Interviewer: The target is a peptidase inhibitor family I36 protein from Nonomuraea glycinis: MRVRRLMATLGSAAMVSAAVLAGASAASADAADLEACQAQKAVCFFANGVEGEPASYPGAPTTCTVLPFTVHTEFNFSTKAIQVYRTTDCTGHALTFPANDFHTFNGFDGRSFKAAS

The starting binder is a nanobody: QVQLVESGGGLVQAGGSLTLSCVASGRTSSIFMTGWFRQAPGKEREFVAAILSGINVTNYADSVKGRFTISRDDAKNTVYLQMNSLKPEETAVYYCAAVREADSPSALEKYDYWGQGTQVTVSS

Predicted structure:
Amino acid sequence: MRVRRLMATLGSAAMVSAAVLAGASAASADAADLEACQAQKAVCFFANGVEGEPASYPGAPTTCTVLPFTVHTEFNFSTKAIQVYRTTDCTGHALTFPANDFHTFNGFDGRSFKAAS
Amino acid sequence: QVQLVESGGGLVQAGGSLTLSCVASGRTSSIFMTGWFRQAPGKEREFVAAILSGINVTNYADSVKGRFTISRDDAKNTVYLQMNSLKPEETAVYYCAAVREADSPSALEKYDYWGQGTQVTVSS
Repeated sequence: MRVRRLMATLGSAAMVSAAVLAGASAASADAADLEACQAQKAVCFFANGVEGEPASYPGAPTTCTVLPFTVHTEFNFSTKAIQVYRTTDCTGHALTFPANDFHTFNGFDGRSFKAAS
Repeated sequence: QVQLVESGGGLVQAGGSLTLSCVASGRTSSIFMTGWFRQAPGKEREFVAAILSGINVTNYADSVKGRFTISRDDAKNTVYLQMNSLKPEETAVYYCAAVREADSPSALEKYDYWGQGTQVTVSS
């Protein structure tokens, strides 16, 4: 697996353990997280690229939702457009991402979001 | 540094099926996502389907969902597009494309590498 945005390198760290022989690695965990996002039709966010555990929202909430960390990547598997804000109260300028969209937005520190109703 | 070569195009009757292949060579470890696009005569190139490298995450244009299936064989560096129940309006040159960075599957301007295209002709 060599998808850099899905962070195959995290899988390399997990390969030190006997768990590699049992089949799990950090890269495998990242892949499973994204596949779960798609299966749940969730909106999922990452802090940088596709590294680490995402913040996942299977219901695509239409009320302002504060993100648990600053995000720079979205995977919107929901049926709704989403708006991502620099504020924690969904005020000010927003980036709008359509349904079934993936983006990195490294120049925009996402802190809250909501889905279109 | 990445070369993409499509194959499998041809003439097929409406309602028929066809499988396209896209073989990647070169620095294939740099590919984040592989997509299929098509361009009918006189029309803009449009998104068909995409699949992430090494992860079973896919995206389809609404017009092909349920009829087309994108898949991959990582050992062969090959992405496939299975096209079923083909319609005459799906006559087009089909292009394979690859991108190194996460971006919208349908944003054709974001794809870094493109194949030469393969002609698909669906007769009525």

How does it sit, numbering each chain sequentially rather than by an antibody scheme?

Designer: The structures are models, and every effect on binding is a computed estimate, untested by experiment. CDR2 lies along a target helix, with binder I55 and V57 against its side chains and the backbone of N56 and T58 hydrogen-bonding to target E35 and Q38. In CDR3, D103 and S104 hydrogen-bond to the target strand spanning D101 to H103. Binder F32 rests on target F75, while M33, L52, V57 and P105 gather around target F102.

Interviewer: What is the outcome of the first step, I55Y?

Designer: Predicted binding is unchanged. This CDR2 isoleucine lies against target A31 and E35, whereas tyrosine leans on L34, apparently trading one helix contact for another. The starting design remains the parent, the best so far, on which each step builds.

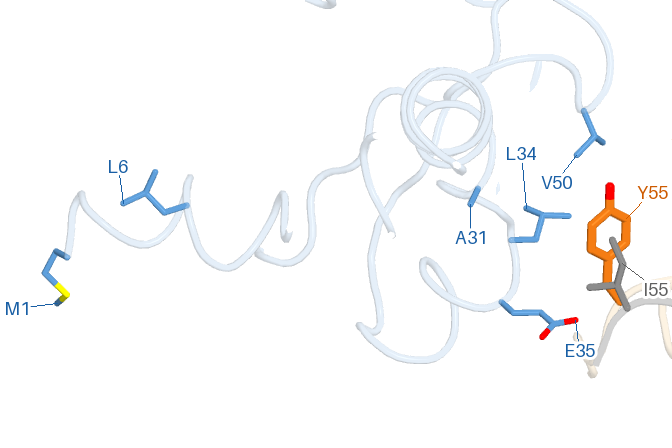
I55Y near target A31, L34 and E35, with the old side chain gray, the new one orange and target residues blue. The close-ups each come from a single predicted structure, whose polar contacts are dashed; the discussion ignores those that don't recur across predictions.

Interviewer: Is I31E+S104Y worth making?

Designer: Probably not; binding is predicted to fall. Binder I31, in CDR1, has no stable contact, but S104 hydrogen-bonds to target D101 and pairs backbones with F102. Tyrosine may be too bulky there, though the variant cannot be placed reliably and neither substitution is isolated.

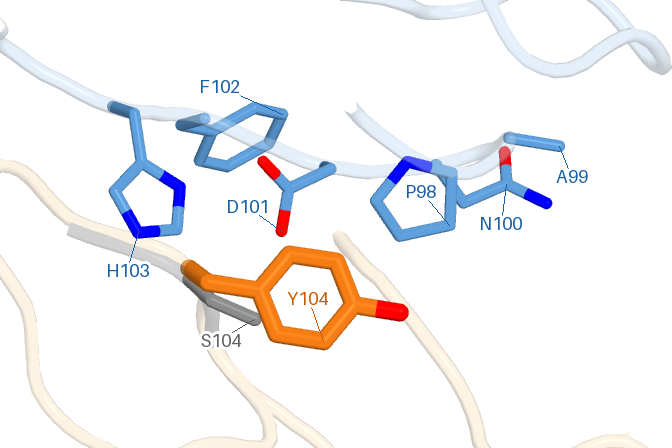
S104Y, overlaid on the parent's pose, beside target D101, F102 and H103.

Interviewer: How does S53Y compare with the parent?

Designer: It is expected to bind comparably. Neither serine nor tyrosine at this CDR2 position keeps a hold on the target, so the parent stays.

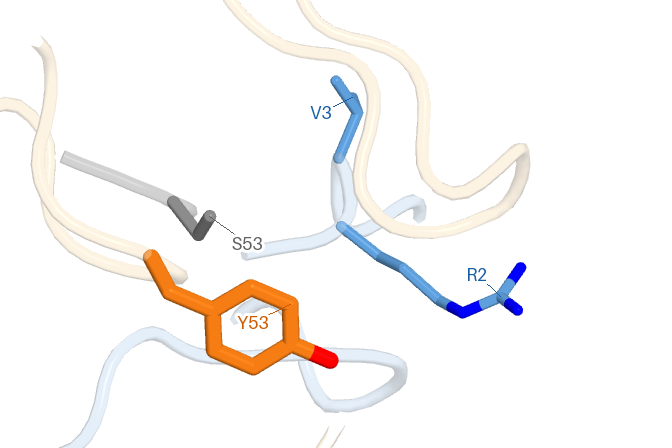
S53Y with target R2 and V3.

Interviewer: Does F32K+R100Y reduce binding?

Designer: No, predicted binding holds. Binder F32's contact with target F75 gives way to a lysine grazing A27 and D30, and CDR3 position 100 has no steady contact either way. The pose moves, and CDR2 loses its backbone hydrogen bonds to target E35 and Q38. The contacts don't show what compensates, and the pair is not kept.

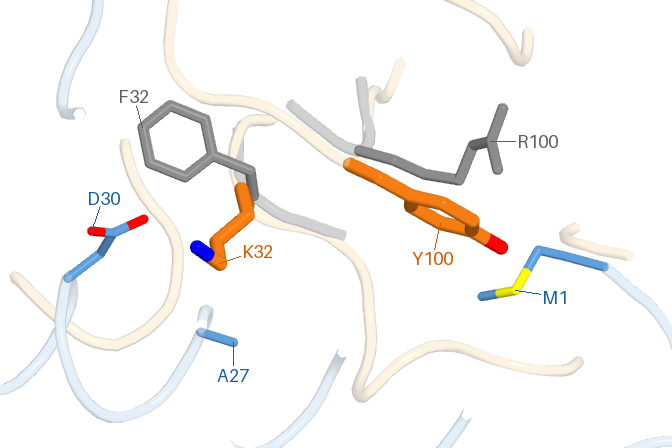
F32K+R100Y near target A27 and D30, with the old binder overlaid on the new pose.

Interviewer: Does F32S+D103G weaken binding?

Designer: Yes, the prediction is weaker, with no dependable pose. The pair removes the ring that meets target F75 and the aspartate that hydrogen-bonds to target H103. Glycine may also loosen CDR3, but the causes can't be separated.

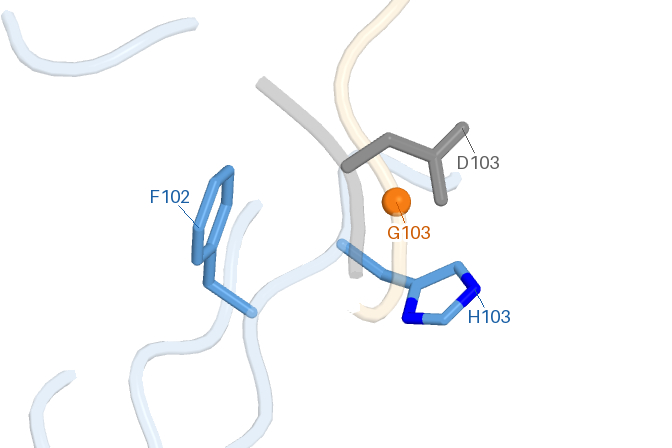
D103G beside target F102 and H103.

Interviewer: Does N56D weaken the interaction?

Designer: No, it is essentially unaffected in the model. The binder shifts, and the backbone hydrogen bond to target E35 becomes a glancing contact with E35 and Q38. An aspartate beside a glutamate offers no obvious advantage, and the parent keeps N56.

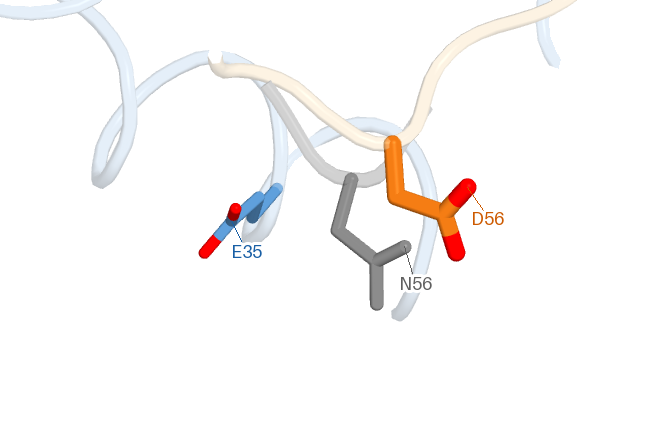
N56D beside target E35.

Interviewer: How would you characterise A102I?

Designer: Greatly improved predicted binding. The CDR3 alanine only brushes target H103 and T104. Isoleucine settles against both and also reaches target G49, F75 and F102. Its branched, nonpolar side chain probably fills a hydrophobic hollow that a methyl group leaves mostly empty. This becomes the parent.

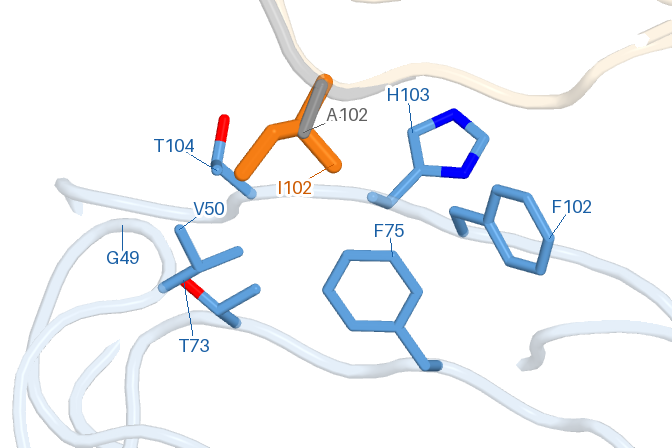
A102I among target G49, F75, F102, H103 and T104.

Interviewer: Would T58R+D103R be worthwhile?

Designer: Probably, yes; a gain is predicted. Binder position 58 keeps its hydrogen bond to target Q38, which uses the backbone. Position 103 gives up its bond to target H103 and only skims H103 and F102. These contacts don't explain the gain. Added positive charge may suit a site carrying E35 and D101, but no salt bridge appears at either arginine. Both carry forward.

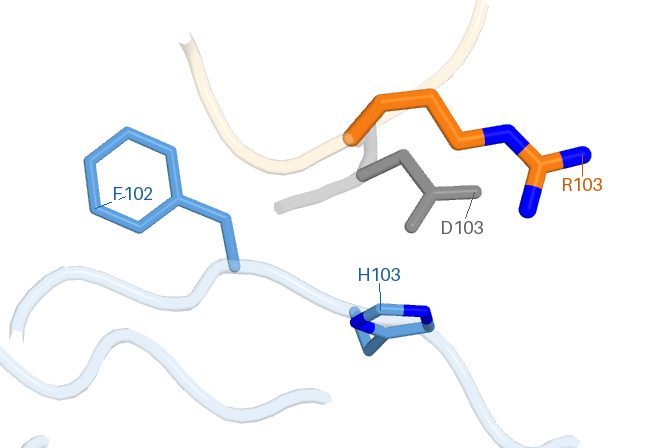
D103R beside target F102 and H103.

Interviewer: Where does I55Y+V57I+N59M stand against that parent?

Designer: It is predicted to bind better. Binder Y55 retains target A31 and L34 but lets go of E35, and I57 keeps valine's partners, L34, E35, Q38 and F77. Where N59 only grazes the surface, methionine lies against target F77, N100 and F102, plausibly a good match for those rings. Binder I102 also reaches target V50, while N56 loses some contact with E35. No substitution can take sole credit, and all three join the parent.

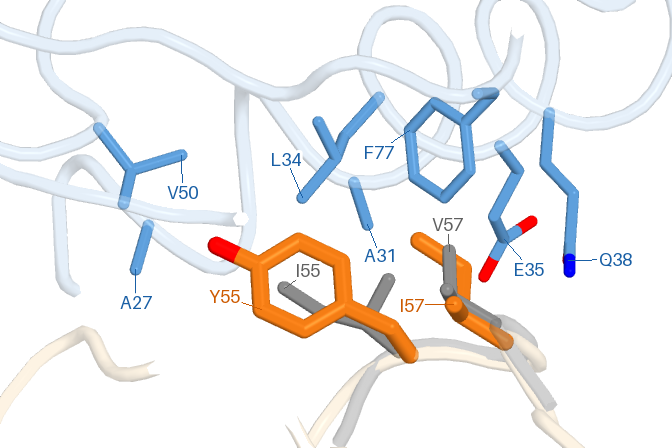
V57I and I55Y by target A31, L34, E35, Q38 and F77.

Interviewer: Does F32P+I102F reduce binding?

Designer: Yes, sharply, according to the prediction, and no trustworthy pose emerges. Phenylalanine may be too large for the hollow that binder I102 fills. Proline removes the ring contacting target F75 and could distort CDR1. Either or both may be responsible.

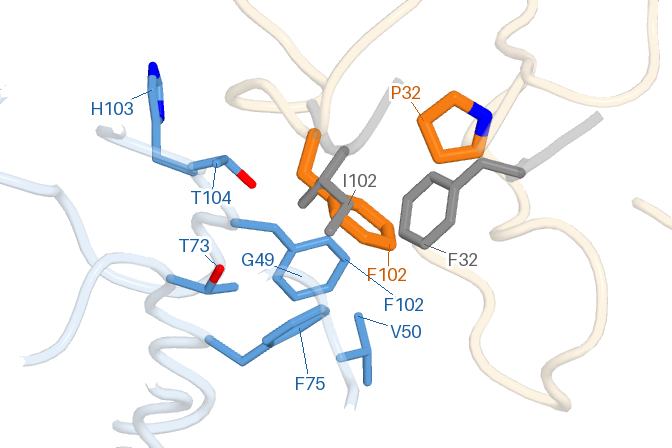
I102F and F32P with target G49, V50, F75 and F102.

Interviewer: Is binding weaker with M33S+L52P+A107S?

Designer: Yes, it is expected to be. Binder M33, in CDR1, has no steady contact in this parent, and serine just brushes target F102. Proline at 52 still meets that ring, while CDR3 position 107 stays uninvolved. Despite some new contacts elsewhere, binder N56 loses its hydrogen bond to target E35, I57 leaves E35, and I102 leaves V50. That suggests the loops sit differently, so the parent stands.

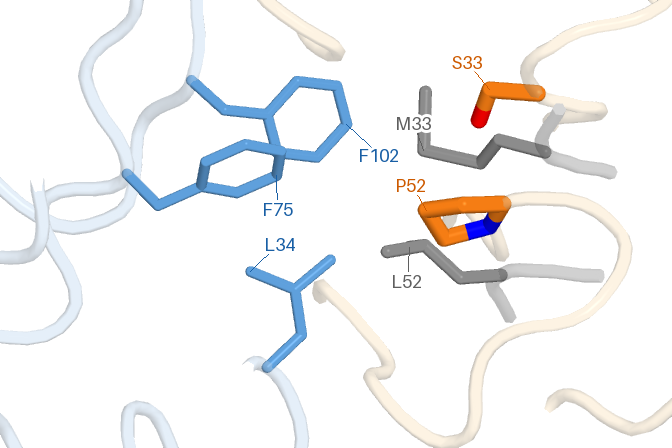
L52P and M33S near target L34, F75 and F102.

Interviewer: Does V99T+A107S weaken the interaction?

Designer: Yes, the modelled interaction weakens. Neither CDR3 position holds the target before or after, yet binder S104 loses a hydrogen bond to the backbone of target F102. The added hydroxyls may alter the loop's shape, an indirect effect I can only infer.

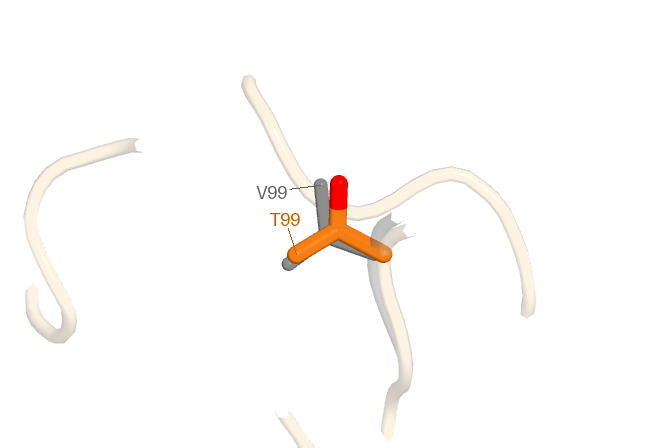
V99T, with no target residue close enough to draw.

Interviewer: What is the outcome of L52P alone?

Designer: Severely impaired predicted binding. Leucine rests on target F102, while proline here makes no lasting contact, and binder I102 slips from target V50. Proline is shorter and constrains the backbone, so it may disturb CDR2 as well as cover less of the ring.

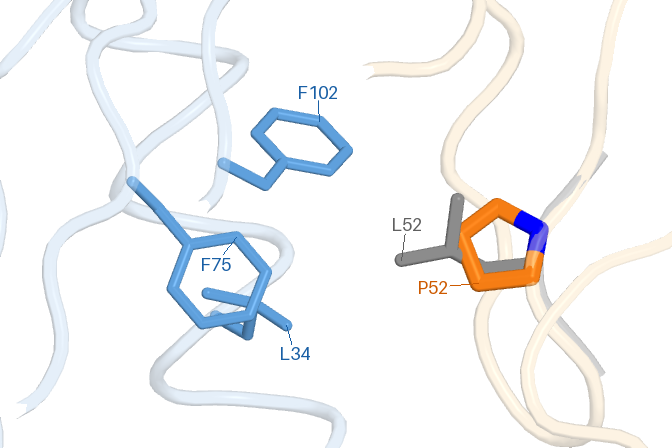
L52P near target L34, F75 and F102.

Interviewer: Is L52P+V99T worth having?

Designer: Probably not; predicted binding drops, though less than with L52P alone. Position 52 again loses target F102, and 99 has no steady contact. Binder I57 moves from target E35 to F102, perhaps partly covering for the leucine, while N56 loses its hydrogen bond to E35. The parent is retained.

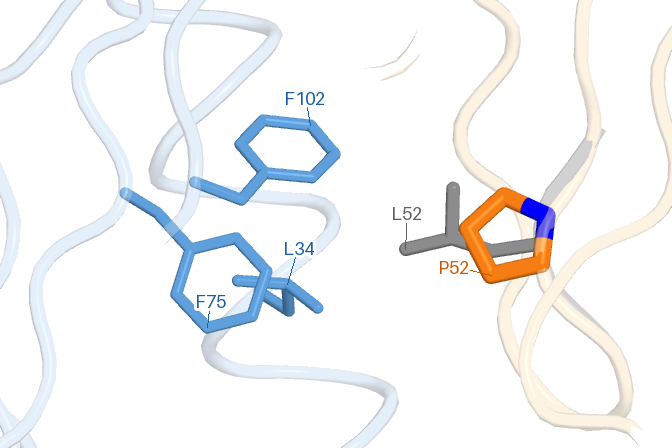
L52P, from the paired variant, with target L34, F75 and F102.

Interviewer: How does M33S alone compare with the parent?

Designer: It is predicted to bind much worse. Neither residue has a stable target contact, but binder M59 comes off target F77 and F32 now meets F102. M33 may brace the neighbouring side chains. The loss is milder in M33S+L52P+A107S, so these effects do not simply add, and the contacts don't fully explain why.

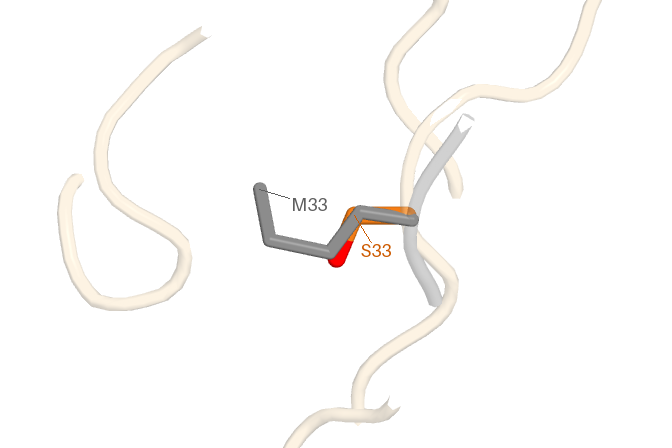
M33S, with no target residue near enough to show.

Interviewer: Does I57L reduce binding?

Designer: Yes, the computed loss is large. Leucine keeps target L34, Q38 and F77 but loses E35. That small difference hardly accounts for the size of the drop. Valine and isoleucine both branch next to the backbone, and that shape may fit against the helix better.

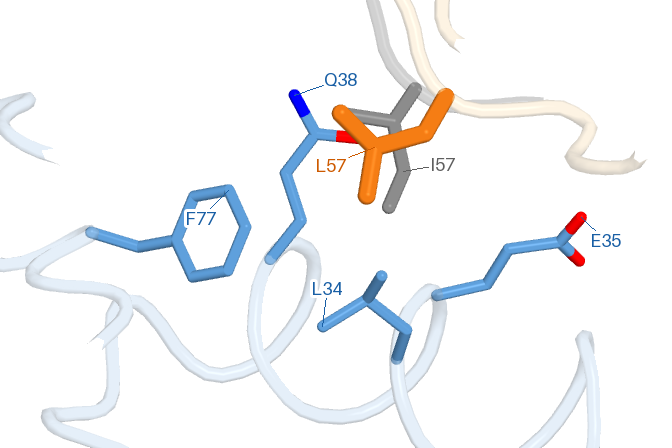
I57L among target L34, E35, Q38 and F77.

Interviewer: Which design comes out best overall?

Designer: The one carrying I55Y+V57I+T58R+N59M+A102I+D103R. It has a confidently modelled interface and is predicted to bind far better than the start: QVQLVESGGGLVQAGGSLTLSCVASGRTSSIFMTGWFRQAPGKEREFVAAILSGYNIRMYADSVKGRFTISRDDAKNTVYLQMNSLKPEETAVYYCAAVREIRSPSALEKYDYWGQGTQVTVSS

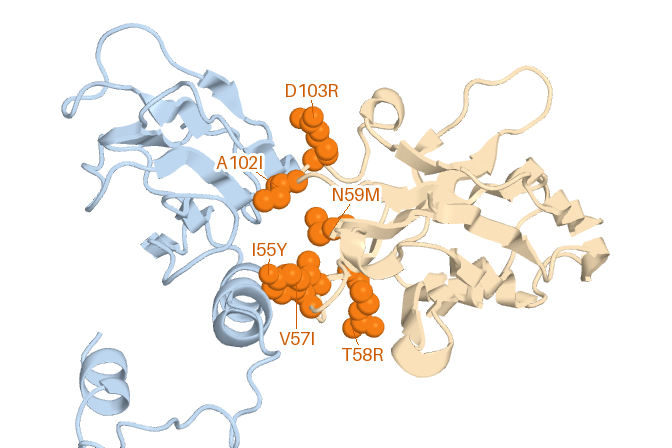
The final complex, with the target pale blue, the binder pale orange and side chains that differ from the start as orange spheres.

Interviewer: So what does this target want from a binder?

Designer: The predictions favor nonpolar side chains fitted closely around target F75, F77 and F102. The clearest case is isoleucine at binder 102, reaching from that aromatic patch to target G49 and V50. Leucine at 52 and isoleucine at 57 also matter, with F32, M59 and P105 completing the cover and M33 apparently supporting it.

They also favor keeping small, polar S104 against target D101 and F102, and the final CDR2 backbone meets the helix at E35 and Q38. Position 55 accepts isoleucine or tyrosine, and the arginines at 58 and 103 are supported only as a pair.

They argue against proline at 52, serine at 33 and leucine at 57. More tentatively, since these appear only in combinations, avoid aromatic bulk at 102 or 104 and added hydroxyls at 99 and 107.